# Substitutions in a minibinder against a Panacea domain protein

The surface this binder covers is a patchwork of helices and loops, mixing aromatic, small and charged residues. It belongs to the antitoxin SocA-like Panacea domain-containing protein from Lachnospiraceae. Every structure and outcome here is computed, and none comes from an experiment.

Target: MIHNALDIAKYIINKCTLDEMPISDLQLQKILYFIQVNFIRQFNSPAFNNKMIAKQYGPVVSDVYAEYKIYGAMPICLLYDDVAEFTSEEKTVADWVIERCRSLNPWELVAKSHVPDGPWSKTKLESEIEMSLVRDYAINGIG

Starting binder, 63 residues: MKISSEDAAVEVLYYMEVNNPDMLDNFDPDDPEVKAFVKEKAEEFGAEDPEEVFELLKEVLKR

Computed backbone of the complex, before any changes:
């Protein structure tokens, strides 16, 4: 099922706040990217269709960045009533990505999004990362 | 309290995105004004090692 990236972002924030491990916007952006990769890998369908831009610090979902950039490096300790409604299978994949990514050093996450021959590496800075590149990486890459 | 070099690097990065976007877009680690700016902001955000913050940004912002 395709969701709005902001609703997925709210799901991520809620889970991390409730788990008492709140995350920053940088972590949020990388988690969204890896959720997208893993949804394509596991379900052959993207989690969202919102644009991702190739920033110098990796893929960024513009709509989500606009909402949370004001937090800087501060943890986003928010709770939302309405978040993305995942199926059980989607929730399993999303939660696995969230838990794996939030325990990593944020700069290690950036490095993983910069993998050679990956979607970010093939996209001109400040340009949209094409879905076809993300799909190719999800199917053929490791990560 | 002091913050880690990684957290300070994120704070400086996001500060530049909002307040100095041209410096970020054209990030030149060999420009002494850029280096001084990053170290000054890192210190303002509570970093104990502004040089390490600069080195993190330099490494991450390479293409």
């Amino acid at each position: 099922m395709i969701h709005n990236a902001l609703d997925i972002a709210k799901y991520i924030i809620n889970k991390c706040t409730l788990d008492e491990m709140p995350i920053s916007d940088l972590q949020l952006q990388k988690i969204l990217y890896f959720i997208q990769v893993n949804f394509i890998r596991q379900f052959n369908s993207p989690a969202f269709n919102n644009k991702m831009i190739a920033k110098q610090y990796g893929p960024v979902v513009s709509d989500v960045y606009a909402e949370y950039k004001i937090y800087g490096a501060m943890p986003i300790c928010l709770l939302y009533d309405d978040v993305a409604e995942f199926t059980s299978e989607e929730k399993t994949v999303a939660d696995w990505v969230i838990e794996r990514c939030r325990s990593l050093n944020p700069w290690e996450l950036v490095a993983k999004s910069h993998v050679p021959d990956g979607p970010w590496s093939k996209t001109k800075l400040e340009s949209e990362i094409e879905m076809s590149l993300v799909r190719d990486y999800a199917i053929n890459g490791i990560g | 309290m002091k913050i880690s070099s990684e957290d300070a690097a994120v704070e400086v990065l996001y500060y530049m995105e909002v307040n100095n976007p041209d410096m970020l877009d054209n990030f030149d680690p060999d420009d002494p004004e850029v280096k001084a700016f990053v170290k000054e902001k890192a210190e303002e955000f509570g970093a104990e090692d502004p040089e390490e913050v600069f080195e993190l940004l330099k490494e991450v912002l390479k293409r």

Substitutions always name binder residues, and each variant is compared with the running best.

## L24M/R63Y

The starting design has no reliable placement on the target, so its contacts are unknown. What does L24M/R63Y, in helix 2 and at the C-terminus, do?

Prediction: The variant ranks about the same. Its placement is also uncertain, and the starting design stays.

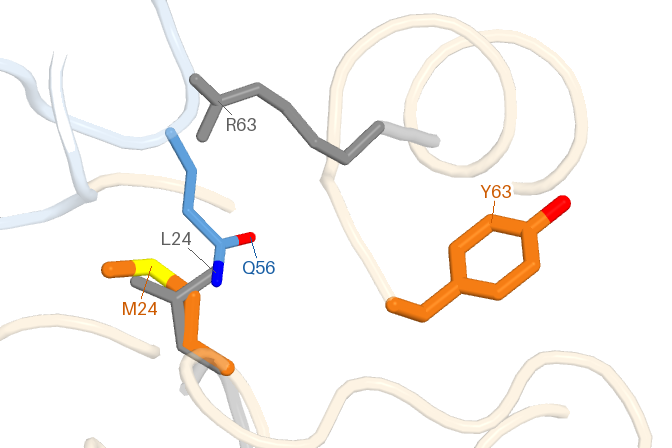
L24M/R63Y, superimposed near target Q56, with old side chains gray, new ones orange and target residues blue. Throughout, dashed lines are the polar contacts of just the one model drawn; the text goes by what most predictions agree on, which may be fewer bonds.

## E11H/V60K

What if E11H/V60K removes an acid from helix 1 and adds a base to helix 4?

Prediction: It ranks lower. With neither design convincingly docked, contacts cannot explain why.

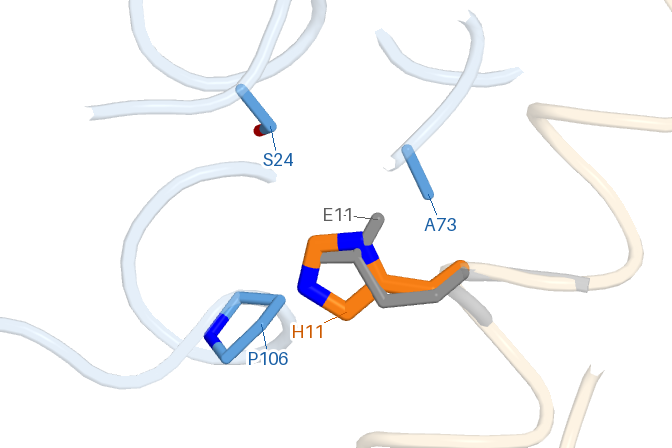
E11H, superimposed near target S24, A73 and P106.

## L61F/K62R

Binder L61 and K62, in the C-terminal loop, likewise have no known partners. How does L61F/K62R fare?

Prediction: Affinity is expected to rise sharply, and this becomes the running best. A confident pose appears, with F61 against target Q56. R62 hydrogen-bonds through its backbone to Q56, bonds to the backbones of target W120 and T123, and lies against W120 and L125. Arginine's flat, donor-rich tip plausibly suits this site, though neither substitution is tested alone.

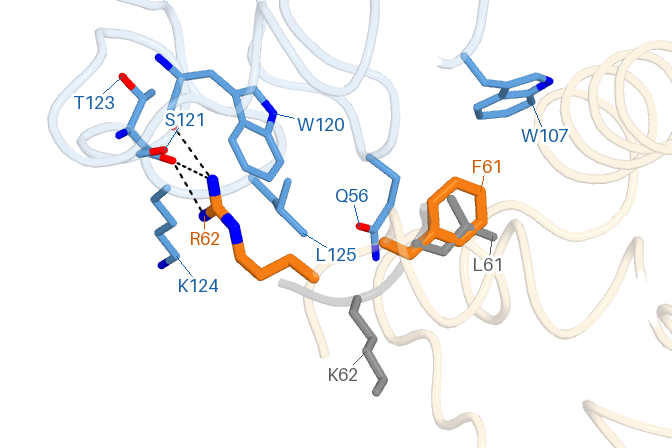
L61F/K62R with target Q56, W107, W120, T123 and L125.

## E11F/E17A

In helix 1, E11 touches target A73 and hydrogen-bonds to its backbone, while E17 forms a salt bridge with target K55 and rests on Y65. What follows from E11F/E17A?

Prediction: The variant ranks far worse and has no dependable pose. Neither replacement can keep those polar bonds, which may explain it.

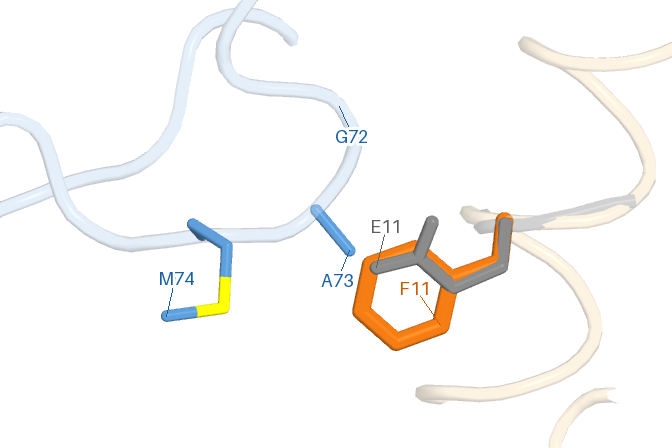
E11F, superimposed near target G72, A73 and M74.

## F27V

Binder F27, in a loop, only grazes target Q56. Does F27V matter?

Prediction: This is expected to be a much weaker binder, and its placement becomes uncertain. So slight a contact hardly explains that; perhaps the ring supports the binder's own fold.

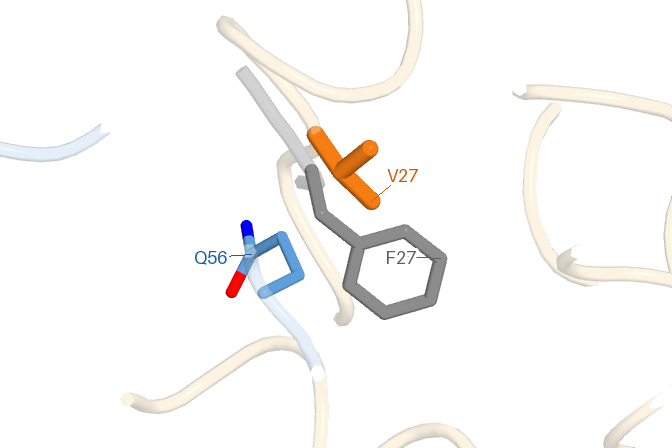
F27V, superimposed near target Q56.

## Y14V

Y14, in helix 1, lies against target D25 and G72, hydrogen-bonding to D25 and the backbone of L26. What does Y14V bring?

Prediction: The computed affinity falls steeply. Valine touches G72 and A73 but makes neither bond, and binder E17 trades its salt bridge for hydrogen bonds to target Y57 and Y65. Tyrosine's reach and hydroxyl probably both count.

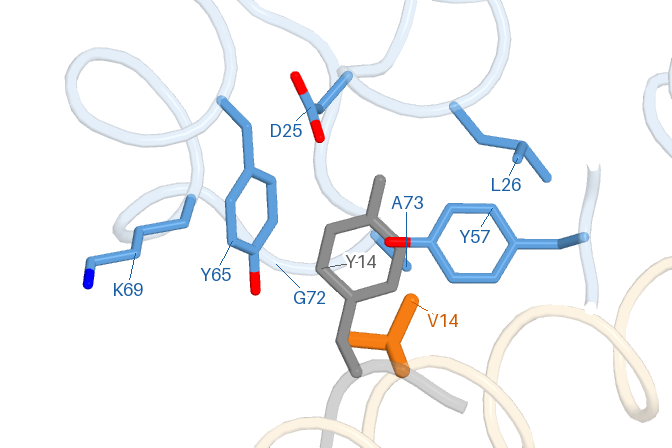
Y14V with target D25, L26, G72 and A73.

## E17R

Binder E17 pairs with target K55 and contacts Y65. What happens when E17R reverses its charge?

Prediction: It ranks far lower, with no trustworthy pose. Repulsion from K55 in place of a salt bridge is a likely cause.

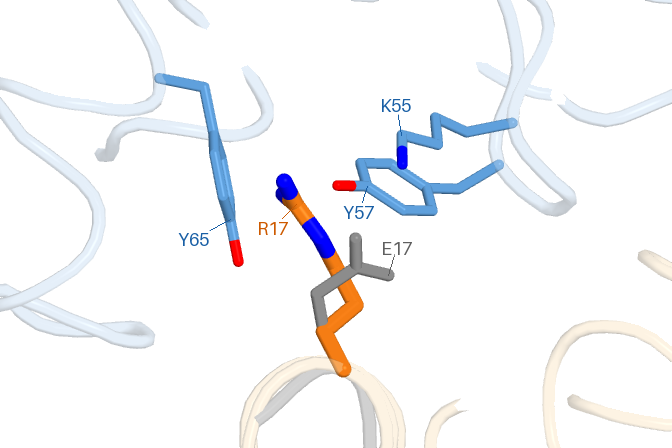
E17R, superimposed near target K55, Y57 and Y65.

## A9G/L13H

On helix 1, A9 and L13 both touch target W107, and L13 also meets Y57. How does A9G/L13H compare?

Prediction: The pair ranks much worse and leaves the docking uncertain. Glycine may loosen the helix and histidine may be too polar here, but their effects cannot be separated.

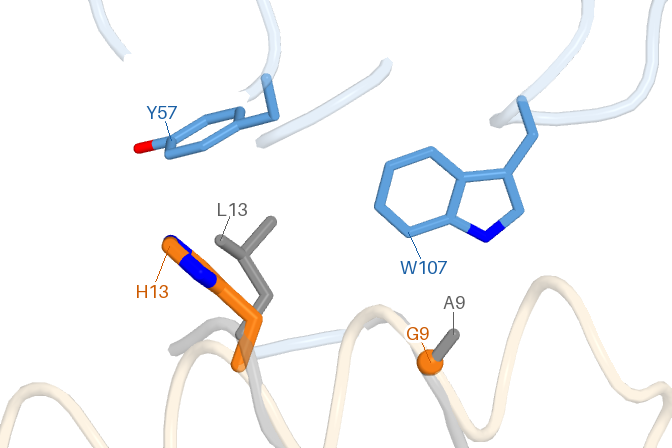
A9G/L13H with target Y57 and W107.

## A9L

Binder A9 offers target W107 just a methyl group. What about the larger side chain of A9L?

Prediction: A far weaker binder is expected, again without a reliable pose. There may be room for little more than alanine.

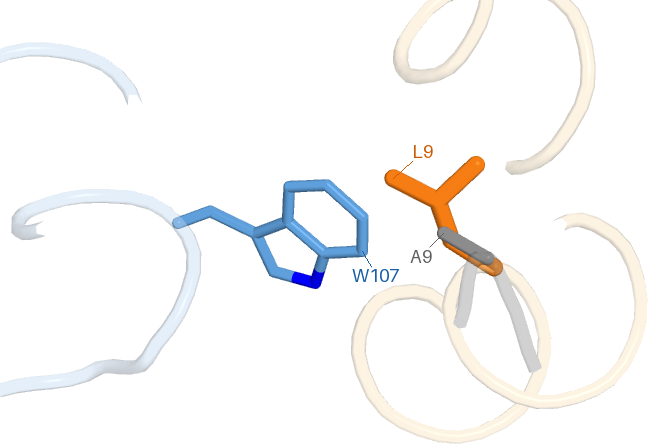
A9L with target W107.

## F27L

F27L puts leucine at the loop position that brushes target Q56. Can it stand in for the ring?

Prediction: The variant ranks much lower and cannot be placed confidently. Both aliphatic replacements fare poorly, suggesting that phenylalanine's size or shape matters beyond its target contact.

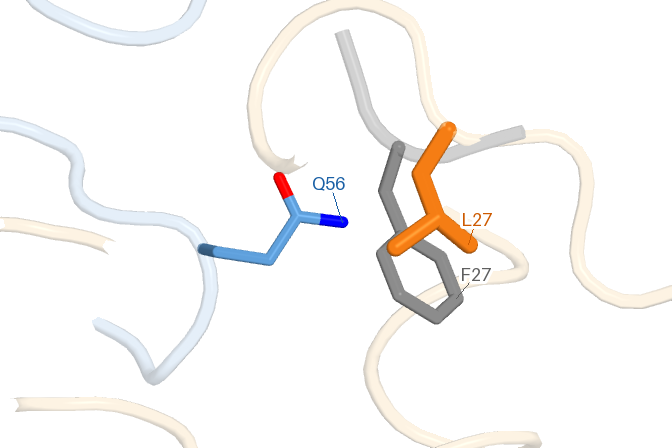
F27L with target Q56.

## E11F

Binder E11 contacts target A73 and bonds to its backbone. What does E11F do by itself?

Prediction: Modelled affinity drops sharply. The ring lies on A73 and M74, but that packing apparently cannot replace the hydrogen bond. E11F is thus costly even without E17A.

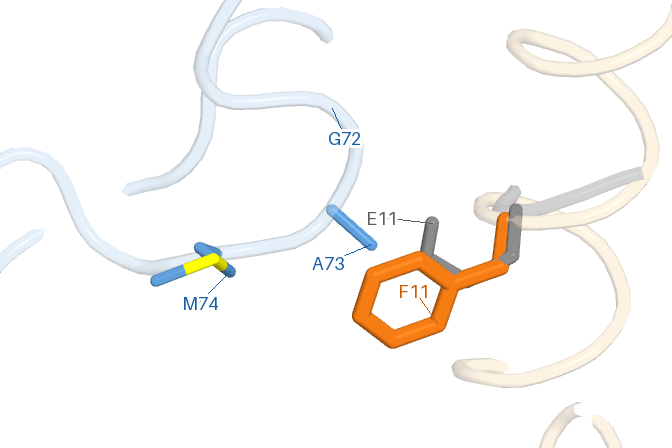
E11F with target G72, A73 and M74.

## V60I

In helix 4, V60 nestles against target W107 and V110, and its backbone hydrogen-bonds to H114. What does one extra carbon, V60I, change?

Prediction: It ranks far worse. Isoleucine keeps both packing partners but loses the H114 bond, perhaps because its bulk displaces the backbone.

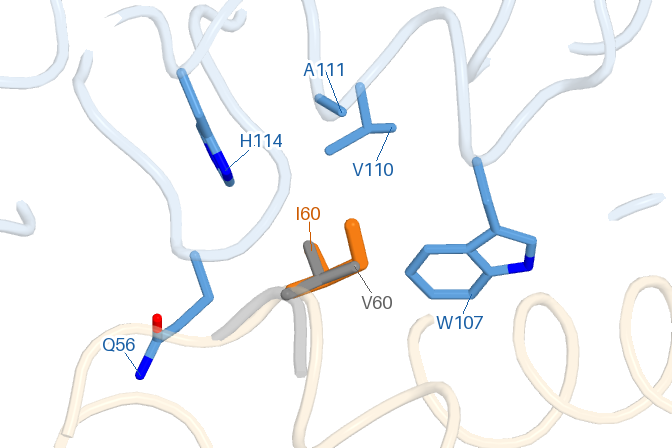
V60I with target W107, V110 and H114.

## Y14Q

Binder Y14 contacts target G72 and bonds to D25 and the L26 backbone. Can the polar amide of Y14Q do the same work?

Prediction: This is expected to be a much weaker binder. Q14 touches only A73. Binder E17 gains a bond to target Y57, but V10 and E11 leave A73, and E6 loses its backbone bond to target W107. As with valine, losing the phenol ring seems to shift the helix.

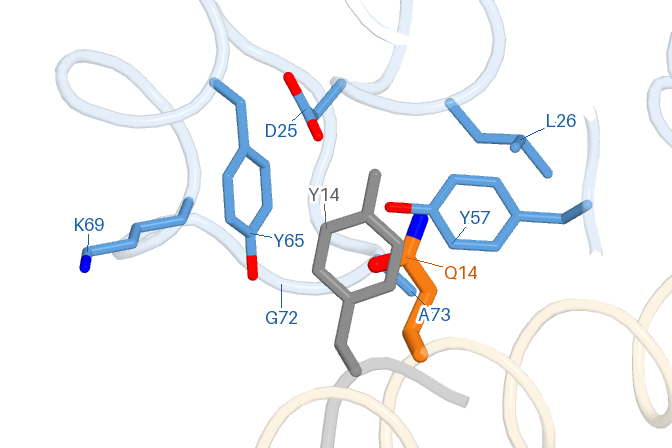
Y14Q with target D25, L26, G72 and A73.

## D25I

The binder's own D25, in helix 2, sits against target E126, acid beside acid. How does D25I fare?

Prediction: The variant ranks far higher and becomes the running best. I25 still contacts E126 and adds a backbone hydrogen bond to target Q56, while binder E17 gains one to Y57. Relief of charge repulsion is the likely reason.

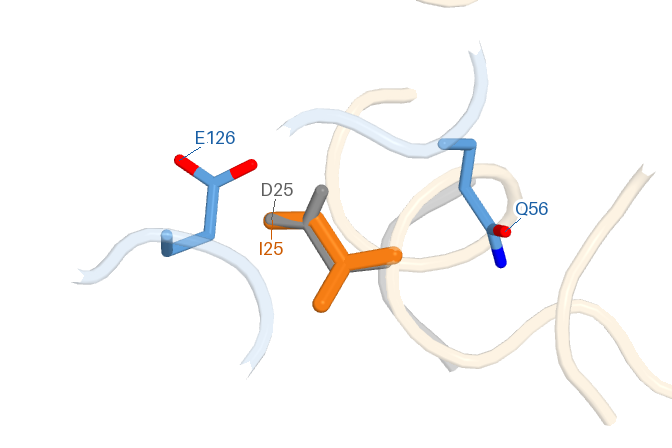
D25I with target Q56 and E126.

## L13V

Binder L13 rests on target Y57 and W107. What comes of shortening it with L13V?

Prediction: Expected affinity rises, and the substitution is carried forward. Valine keeps both partners. Binder D7 now reaches target A73, and E11 contacts G72 and bonds to the A73 backbone, although V10 leaves target L26. A smaller nonpolar side chain may let helix 1 settle closer.

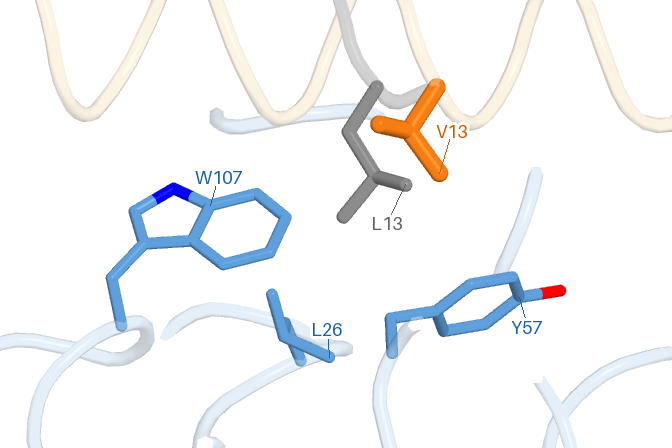
L13V with target L26, Y57 and W107.

## V10W

V10, in helix 1, touches target A73 and W107. What does the indole of V10W do there?

Prediction: It ranks lower. W10 adds contacts with target L26 and Y57 and a bond to the G72 backbone, and binder E17 bonds to Y65. However, binder Y14 loses its hold on target D25, and E11 leaves G72. The bulky ring seems to gain contacts at its neighbours' expense.

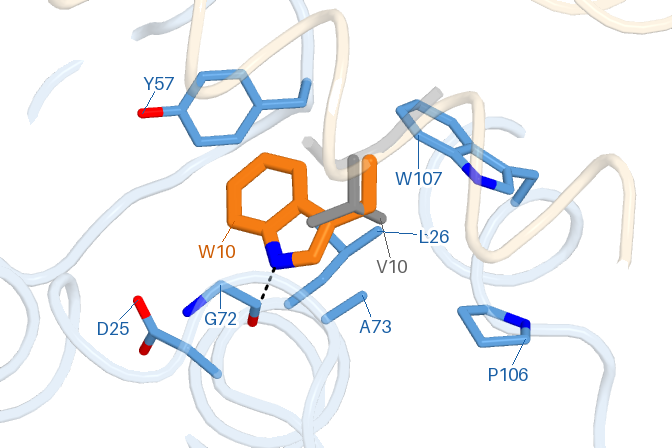
V10W with target D25, L26, Y57, G72, A73 and W107.

## What this target wants

The best design overall carries L13V/D25I/L61F/K62R. It ranks far above the start and has a confidently predicted interface.

Final binder: MKISSEDAAVEVVYYMEVNNPDMLINFDPDDPEVKAFVKEKAEEFGAEDPEEVFELLKEVFRR

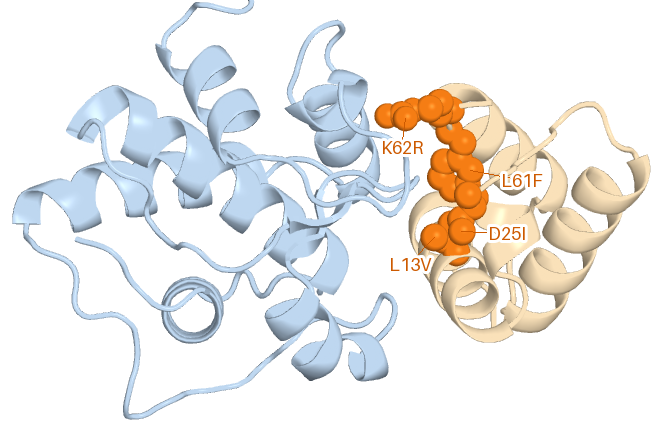
The final complex, target pale blue and binder pale orange, with changed side chains as orange spheres.

The predictions favor compact nonpolar side chains at binder A9, V10 and V13 against target W107, which binder L56, L57 and F61 also cover. Valine suits position 60, beside target V110 and H114.

They also favor specific polar partners: binder E11 for the target's A73 backbone, Y14 for target D25, and E17 for target K55 and Y57. Binder F61 and R62, supported only as a pair, engage target Q56, with R62 reaching W120, T123 and L125. Position 25, facing target E126, does better with isoleucine than with an acid.

The changes the predictions disfavor are added bulk at binder positions 9, 10 and 60, phenylalanine at 11, a positive charge at 17, and loss of the rings at 14 and 27, even though F27 scarcely meets the target.